# Mutations in a minibinder against bacterial methionine–tRNA ligase

Target, bacterial methionine–tRNA ligase (possibly a single domain): MAPAGAPATNAAAAAPGGTEIALDEFARVDLRTAKIVAAERVQGADKLLKLTVDIGAETRTIVAGIANRYAPEALVGRTIVVVANLKPAKLRGVLSQGMLLAASDATGQPYILTTEEPVPPGLKVK

Starting binder: GSGGGSHAFPFFAGDKAVMVEAAEDDMADLRQLIRETDDPEEREEYISDYNTASAMLRFYRNQ

Co-folded model of the target and the binder:
């Protein structure tokens, strides 16, 4: 099968930040502002939130495991940053059509990225 | 497809432990569905979903 076993991987001495990417690789990621218009816990998986988000051109469903930090009712109206060109994927029976961006601290807790002030949904982030 | 070889890695933001648990639960459920289904098209779909969950699990464990 493809890549015969792991290469002899002592690349741990690589520069900080890991593997570099080219600008055109970054440019393939379609990042946009979005606005959360509804949020609810996923049935049977109450630590997951199902978010309905306005990305300007349409609304979408995004699933995120952020309920431990964010109550659904506190999220409605917030601006977030989303990856708009991910292939849809199911998690716990819910189809997710994108991914919001969040930073993770050392304990793995997520912190949602947003804009400094409210902005329209659908703006290109670059 | 015919040995595309690449996985579409689902990217879900969330608490590491929450995402790991969700992926594990999906894999367990899908393993059972793969075993039980007699429909080849459904089985292929479940296998695809299982591989997606497995990739997600690997991603979050390495965070």
């Amino acid at each position: 099968m493809a890549p015969a076993g792991a290469p002899a991987t002592n690349a741990a001495a690589a520069a900080p930040g890991g593997t570099e990417i080219a600008l055109d690789e970054f440019a393939r990621v379609d990042l946009r502002t979005a606005k959360i218009v509804a949020a609810e816990r996923v049935q049977g998986a109450d630590k997951l939130l199902k978010l309905t988000v306005d990305i300007g051109a349409e609304t979408r469903t995004i699933v995120a495991g952020i309920a431990n930090r964010y109550a659904p009712e506190a999220l409605v109206g917030r601006t977030i940053v989303v990856v708009a060109n991910l292939k849809p994927a199911k998690l716990r029976g819910v189809l997710s059509q994108g991914m919001l961006l969040a930073a993770s601290d050392a304990t793995g807790q997520p912190y949602i990225l947003t804009t400094e002030e409210p902005v329209p949904p659908g703006l290109k982030v670059k | 497809g015919s040995g595309g070889g690449s996985h579409a890695f689902p990217f879900f933001a969330g608490d590491k432990a929450v995402m790991v648990e969700a992926a594990e639960d999906d894999m367990a459920d899908l393993r059972q569905l793969i075993r039980e289904t007699d429909d080849p098209e459904e089985r292929e779909e479940y296998i695809s979903d299982y591989n997606t969950a497995s990739a997600m699990l690997r991603f979050y464990r390495n965070q």

All structures and effects described here come from computational prediction, and binding was never measured.

## F11M/D15S

F11M/D15S weakened predicted binding relative to the starting design. In the binder's loop, methionine still lay against target M99, but serine traded the backbone hydrogen bond with target G65 for contact with target G108. Binder K16 also lost its backbone bond to G108, so the loop was probably less securely anchored.

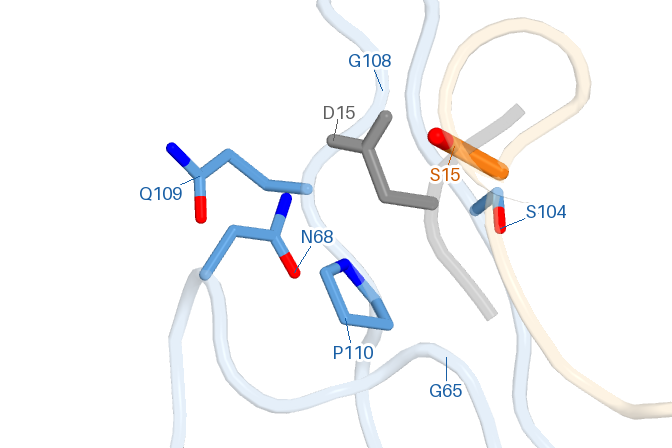
D15S near target G65, G108 and P110, with the old side chain gray, the new one orange and target residues blue. Here and below, any dashes link polar atoms that lie close in one sampled model; the discussion ignores those that don't recur across predictions.

## D15Q/D26N

With D15Q/D26N, the modelled interaction became far weaker, and no reliable pose emerged. D26, in the binder's first helix, had formed a salt bridge with target R92, which neutral asparagine cannot do. The change at position 15 may also have contributed.

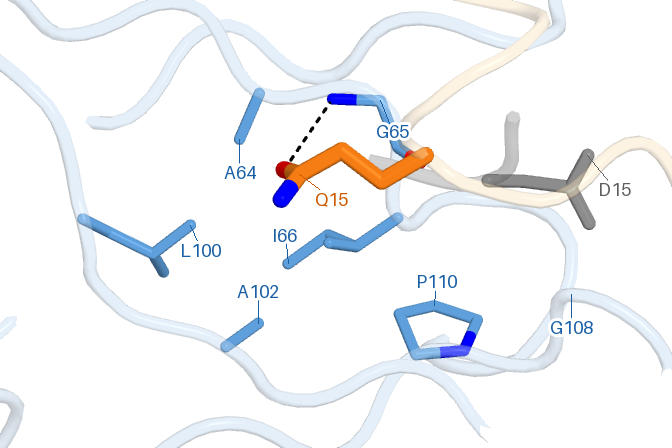
D15Q with target G65, I66, L100 and P110.

## G3L/A13N

Predicted binding was much stronger with G3L/A13N, which became the best design so far. Loop residue 13 kept its backbone bond with target G65, while the new amide hydrogen-bonded to the backbone of target L100, a residue alanine had only rested against. Position 3 made no lasting contact, so asparagine seemed the likelier cause.

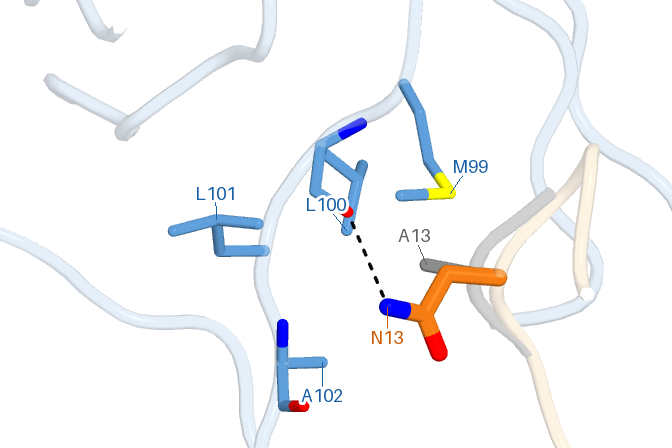
A13N beside target M99, L100, L101 and A102.

## A22V/L30Y

A22V/L30Y was expected to reduce affinity sharply. Both sites lay in the first helix: valine met target L48, L91 and R92 as alanine had, while tyrosine only grazed target K90. Binder V18 lost contact with target G65. Added bulk may have nudged the helix, but neither mutation was isolated.

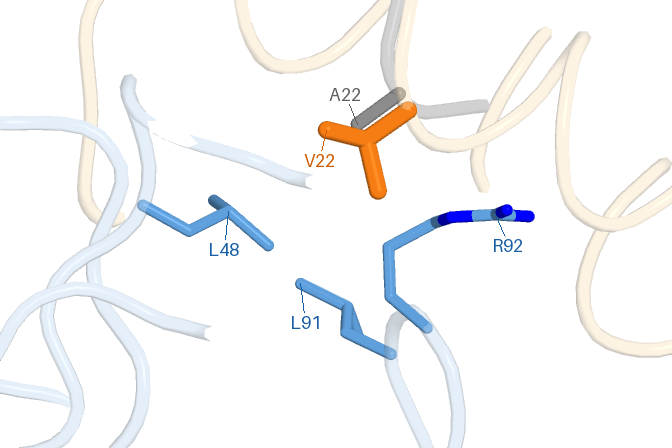
A22V among target L48, L91 and R92.

## N13A/E24Q

The modelled interaction weakened greatly with N13A/E24Q. Restoring alanine removed the hydrogen bond to the backbone of target L100, while position 24 had no steady contact in either form. This supported the inference that N13's amide mattered.

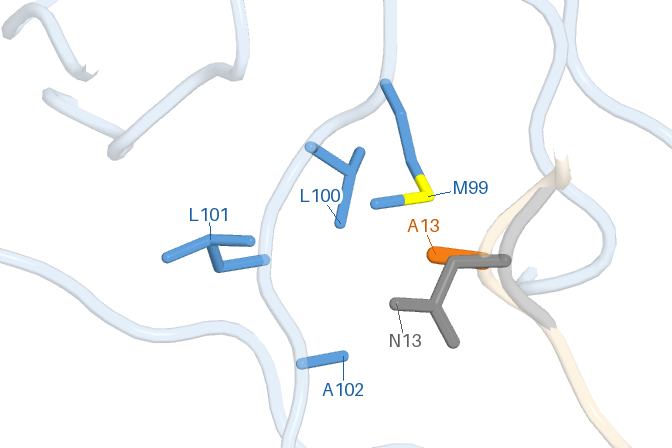
N13A beside target M99, L100 and A102.

## G14K/D26E

G14K/D26E left predicted binding far weaker, without a dependable pose. Binder G14 had sat close to target G65, I66, G108 and P110, where lysine may not fit. Glutamate kept the charge of binder D26, but its extra length could have misaligned the bonds to target R92.

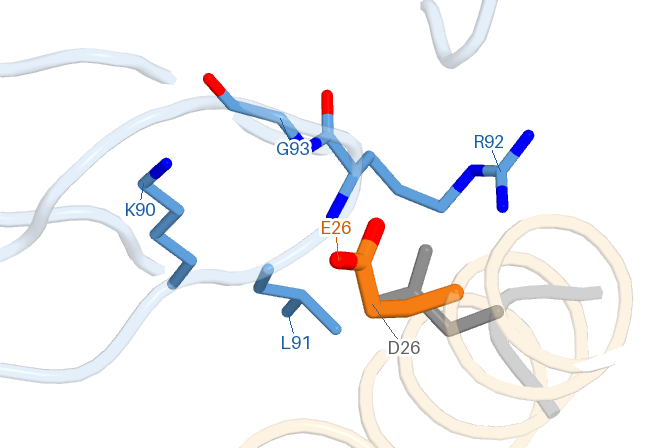
D26E laid onto the earlier design's pose, near target K90, L91 and R92.

## A22V/M56V

A22V/M56V was expected to enhance affinity and was carried forward as the best design so far. V22 again met target L48, L91 and R92, perhaps filling that largely nonpolar patch better than alanine. In the second helix, position 56 gave up its contact with L91, so the contacts did not clearly explain the gain. The result did point toward L30Y as the earlier liability.

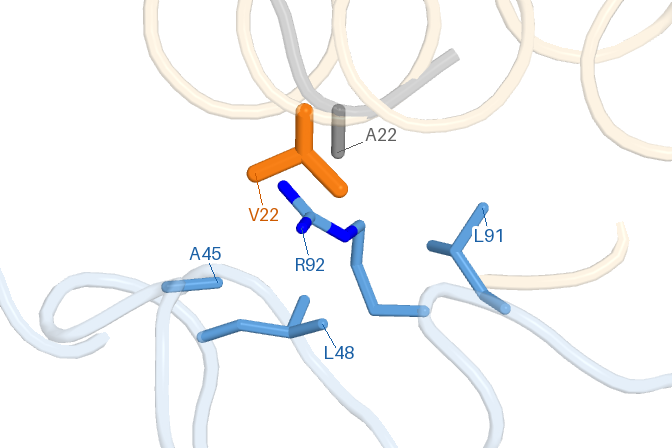
A22V with target A45, L48, L91 and R92.

## D15A/E21D

Predicted binding fell with D15A/E21D. Alanine preserved the backbone bond with target G65 and the contact with target P110, and helix position 21 had no steady partner before or after. The contacts did not account for the loss.

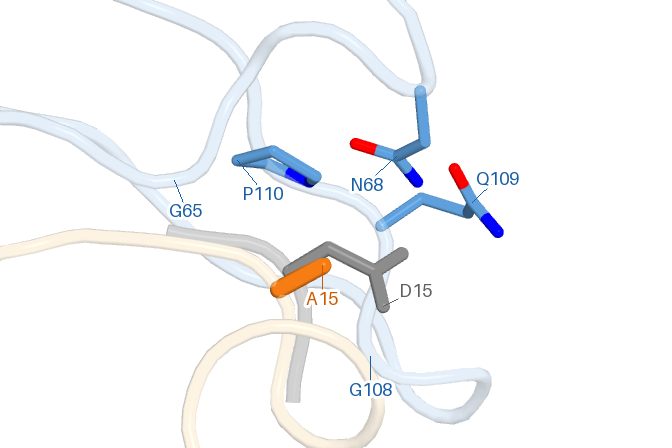
D15A near target G65, G108 and P110.

## G1V/D25E

G1V/D25E left the modelled interaction essentially unchanged and was not kept. The binder's N-terminal residue stayed free of the target, and glutamate maintained the salt bridge from the first helix to target R92. Position 25 apparently accepted either acid.

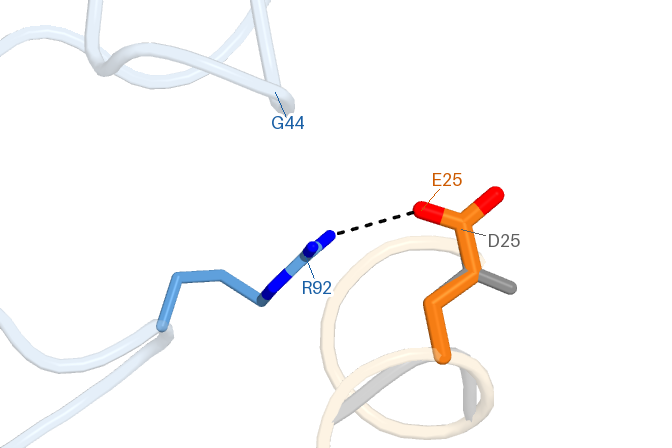
D25E near target G44 and R92.

## F12Y/E45Q

For F12Y/E45Q, predicted binding was much weaker and the pose uncertain. Loop residue F12 had nestled against target V63, A89, L91 and S96, a mostly hydrophobic site that may have no room or partner for a hydroxyl. E45, in the second helix, had made no steady contact, leaving tyrosine the stronger suspect.

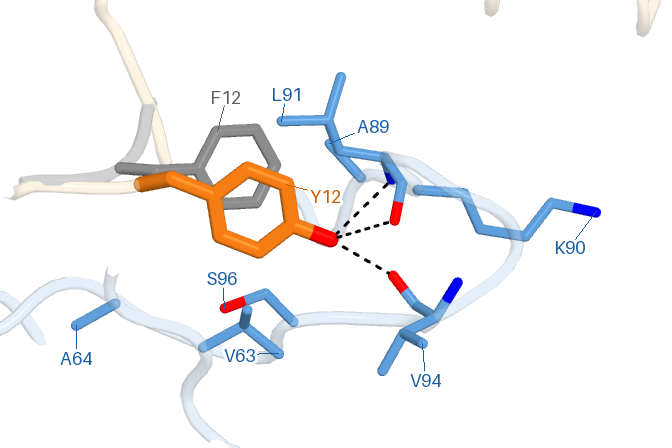
F12Y among target V63, A89, L91 and S96.

## V22I/Q63V

Little change in affinity was expected from V22I/Q63V, and it was not adopted. Isoleucine met target L48, L91 and R92 just as valine had, suggesting room for a slightly larger branched side chain. The binder's C-terminal residue lost only faint contact with target S104 and G108.

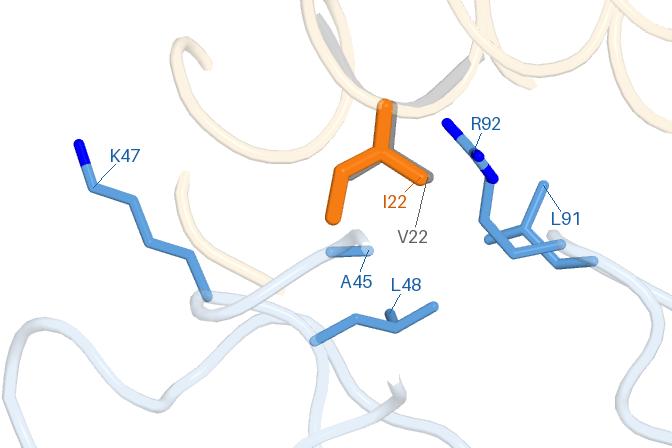
V22I among target K47, L48, L91 and R92.

## F11L/D26G

The modelled interaction was much weaker with F11L/D26G. Binder position 11 left target A89 and only brushed target M99. Glycine gave up both the salt bridge with target R92 and the hydrogen bond to its backbone, and could also have loosened the helix. A new hydrogen bond from binder D15 to target N68 evidently did not compensate.

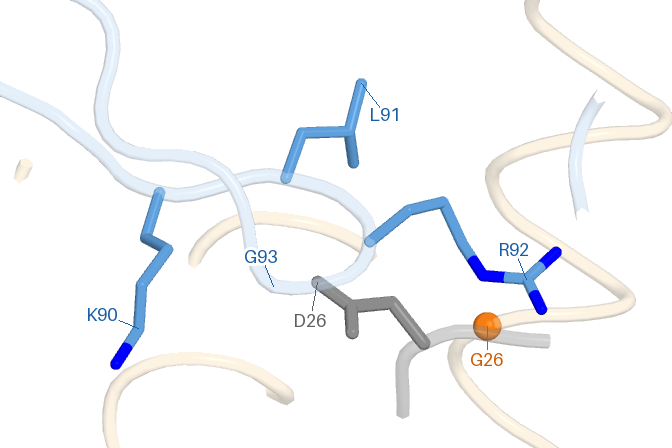
D26G beside target K90, L91 and R92.

## V22A/D49Y

V22A/D49Y was expected to reduce affinity. Alanine kept valine's partners, target L48, L91 and R92, and tyrosine in the second helix still lay against target K90. Poorer filling at position 22 or the loss of a negative charge near the lysine could explain the decline.

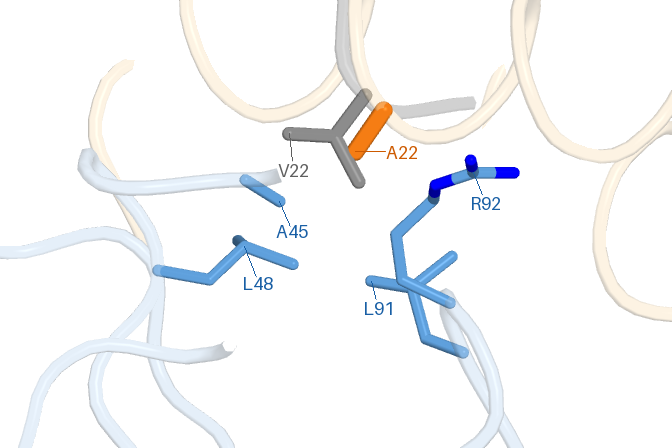
V22A with target L48, L91 and R92.

## V18L/D29V

Predicted binding dropped steeply with V18L/D29V, and the binder could not be placed reliably. In the first helix, V18 had fitted against target K47 and G65, where leucine might crowd. Valine at position 29 removed an acid that had paired with target R92. Either could have been responsible.

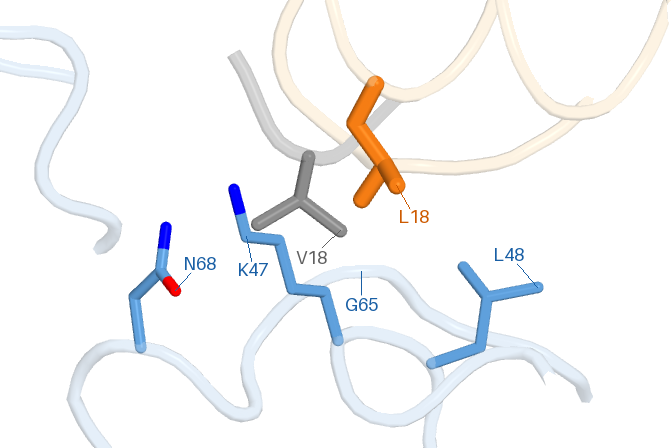
V18L near target K47, L48, G65 and N68.

## F12Y/V22L

F12Y/V22L made the modelled interaction far weaker, with no trustworthy pose. Tyrosine had now accompanied that result twice, reinforcing the idea that the site around target V63 and L91 disfavored its hydroxyl. The fit of leucine at position 22 could not be judged separately.

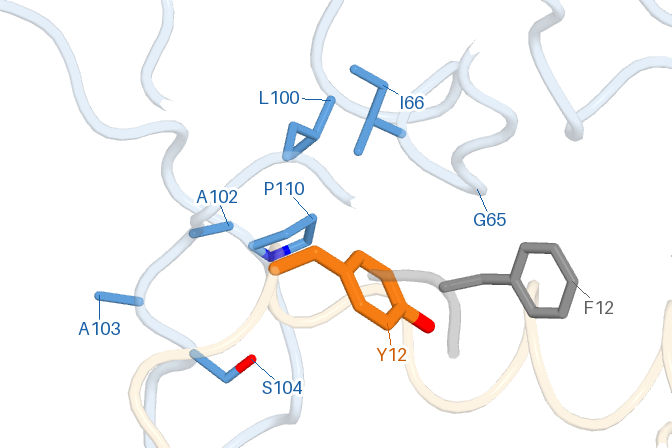
F12Y laid onto the earlier design's pose, with target G65, I66, L100 and A102.

## F12S/D15E

A large reduction in affinity was expected from F12S/D15E, and the pose shifted. Serine abandoned the hydrophobic site and only skimmed target K47, while position 15 moved its backbone bond from target G65 to G108. Binder N13 lost its bonds to target G65 and L100, suggesting that the ring of F12 had helped hold the loop in register.

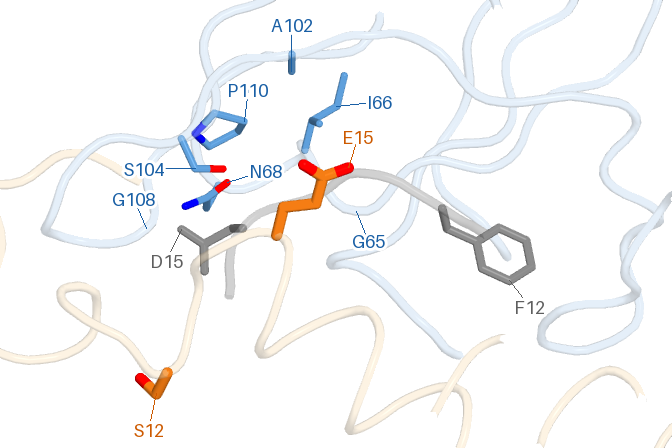
D15E and F12S with target G65, N68, G108 and P110.

## G14K/D15A

With G14K/D15A, predicted binding was much weaker and no pose was convincing. D15A had previously preserved the loop's contacts with target G65 and P110, so lysine was the likelier cause. Position 14 may need glycine's small size or backbone flexibility.

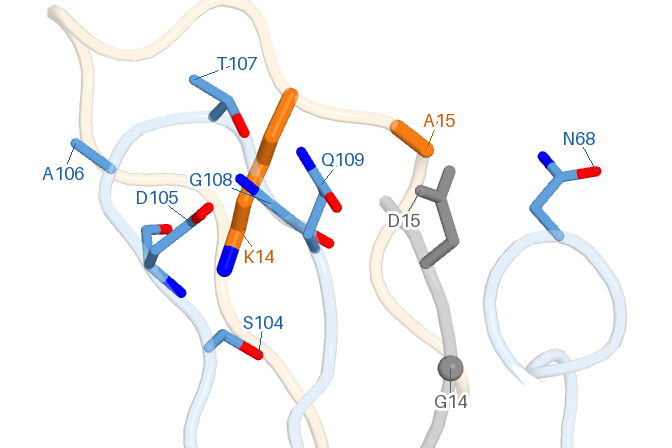
G14K/D15A laid onto the earlier design's pose, near target N68, S104 and G108.

## N13R/D25G

N13R/D25G weakened the modelled interaction. Arginine kept the backbone bond with target G65 and lay along target M99, L100 and A102, but lacked asparagine's hydrogen bond to L100. Glycine lost the salt bridge with target R92. Both changes removed polar interactions, and either may have mattered.

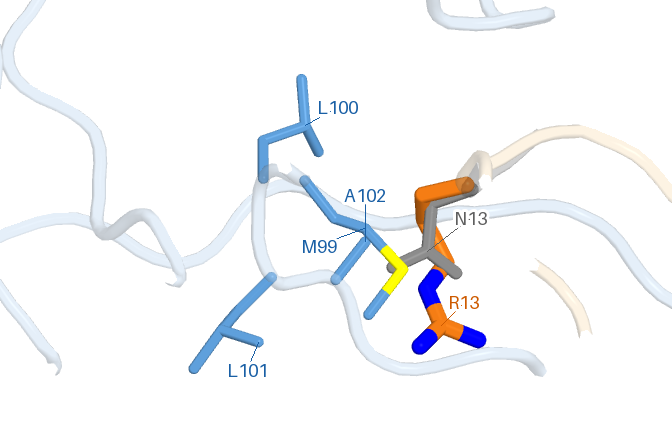
N13R beside target M99, L100 and A102.

## M19D/E45P

Predicted binding was far weaker with M19D/E45P, and the pose was unresolved. Binder M19 had lightly touched target L48, G65 and L91, nonpolar surroundings ill suited to aspartate. E45 had no steady target contact, but proline there could have disrupted the second helix.

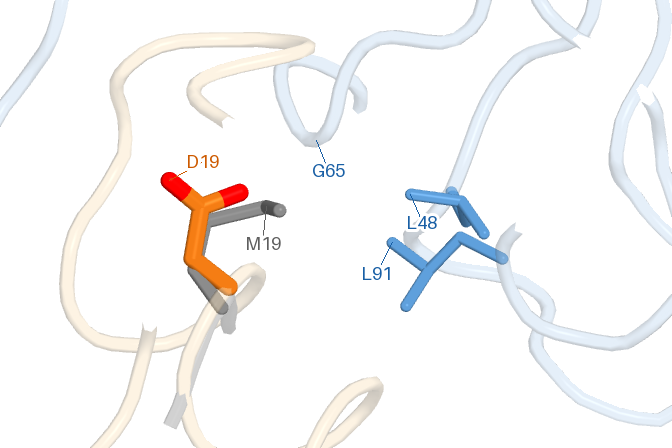
M19D laid onto the earlier design's pose, near target L48, G65 and L91.

## The resulting design

The best design overall carried G3L/A13N/A22V/M56V. Its predicted binding was much stronger than that of the starting design, and its interface was modelled with confidence.

Final binder: GSLGGSHAFPFFNGDKAVMVEVAEDDMADLRQLIRETDDPEEREEYISDYNTASAVLRFYRNQ

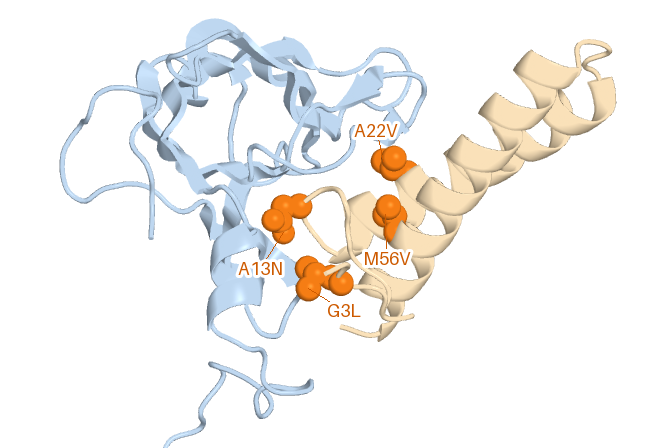
The whole final complex, with the target pale blue, the binder pale orange and side chains that differ from the start as orange spheres.

## What the predictions favored

Because mutations came in pairs, these preferences remain inferences. In the binder's loop, the predictions favored phenylalanine at 12 against target V63, A89, L91 and S96, asparagine at 13 to reach the backbone of target L100, and glycine at 14. Binder N13 and D15 made backbone bonds with target G65, as binder K16 did with target G108. No variant replacing F11 or D15 improved predicted binding.

In the first helix, they favored valine at 18 and a branched hydrophobic residue, valine or isoleucine, at 22 against target L48 and L91. Target R92 was best served by acids: aspartate or glutamate at 25, and aspartate at 26 and 29. The second helix contributed mainly D49 beside target K90.

The predictions argued against tyrosine or serine at 12, lysine at 14, and changing the length or charge of D26. On thinner evidence, they also discouraged an acid at 19, tyrosine at 30 and proline within the second helix.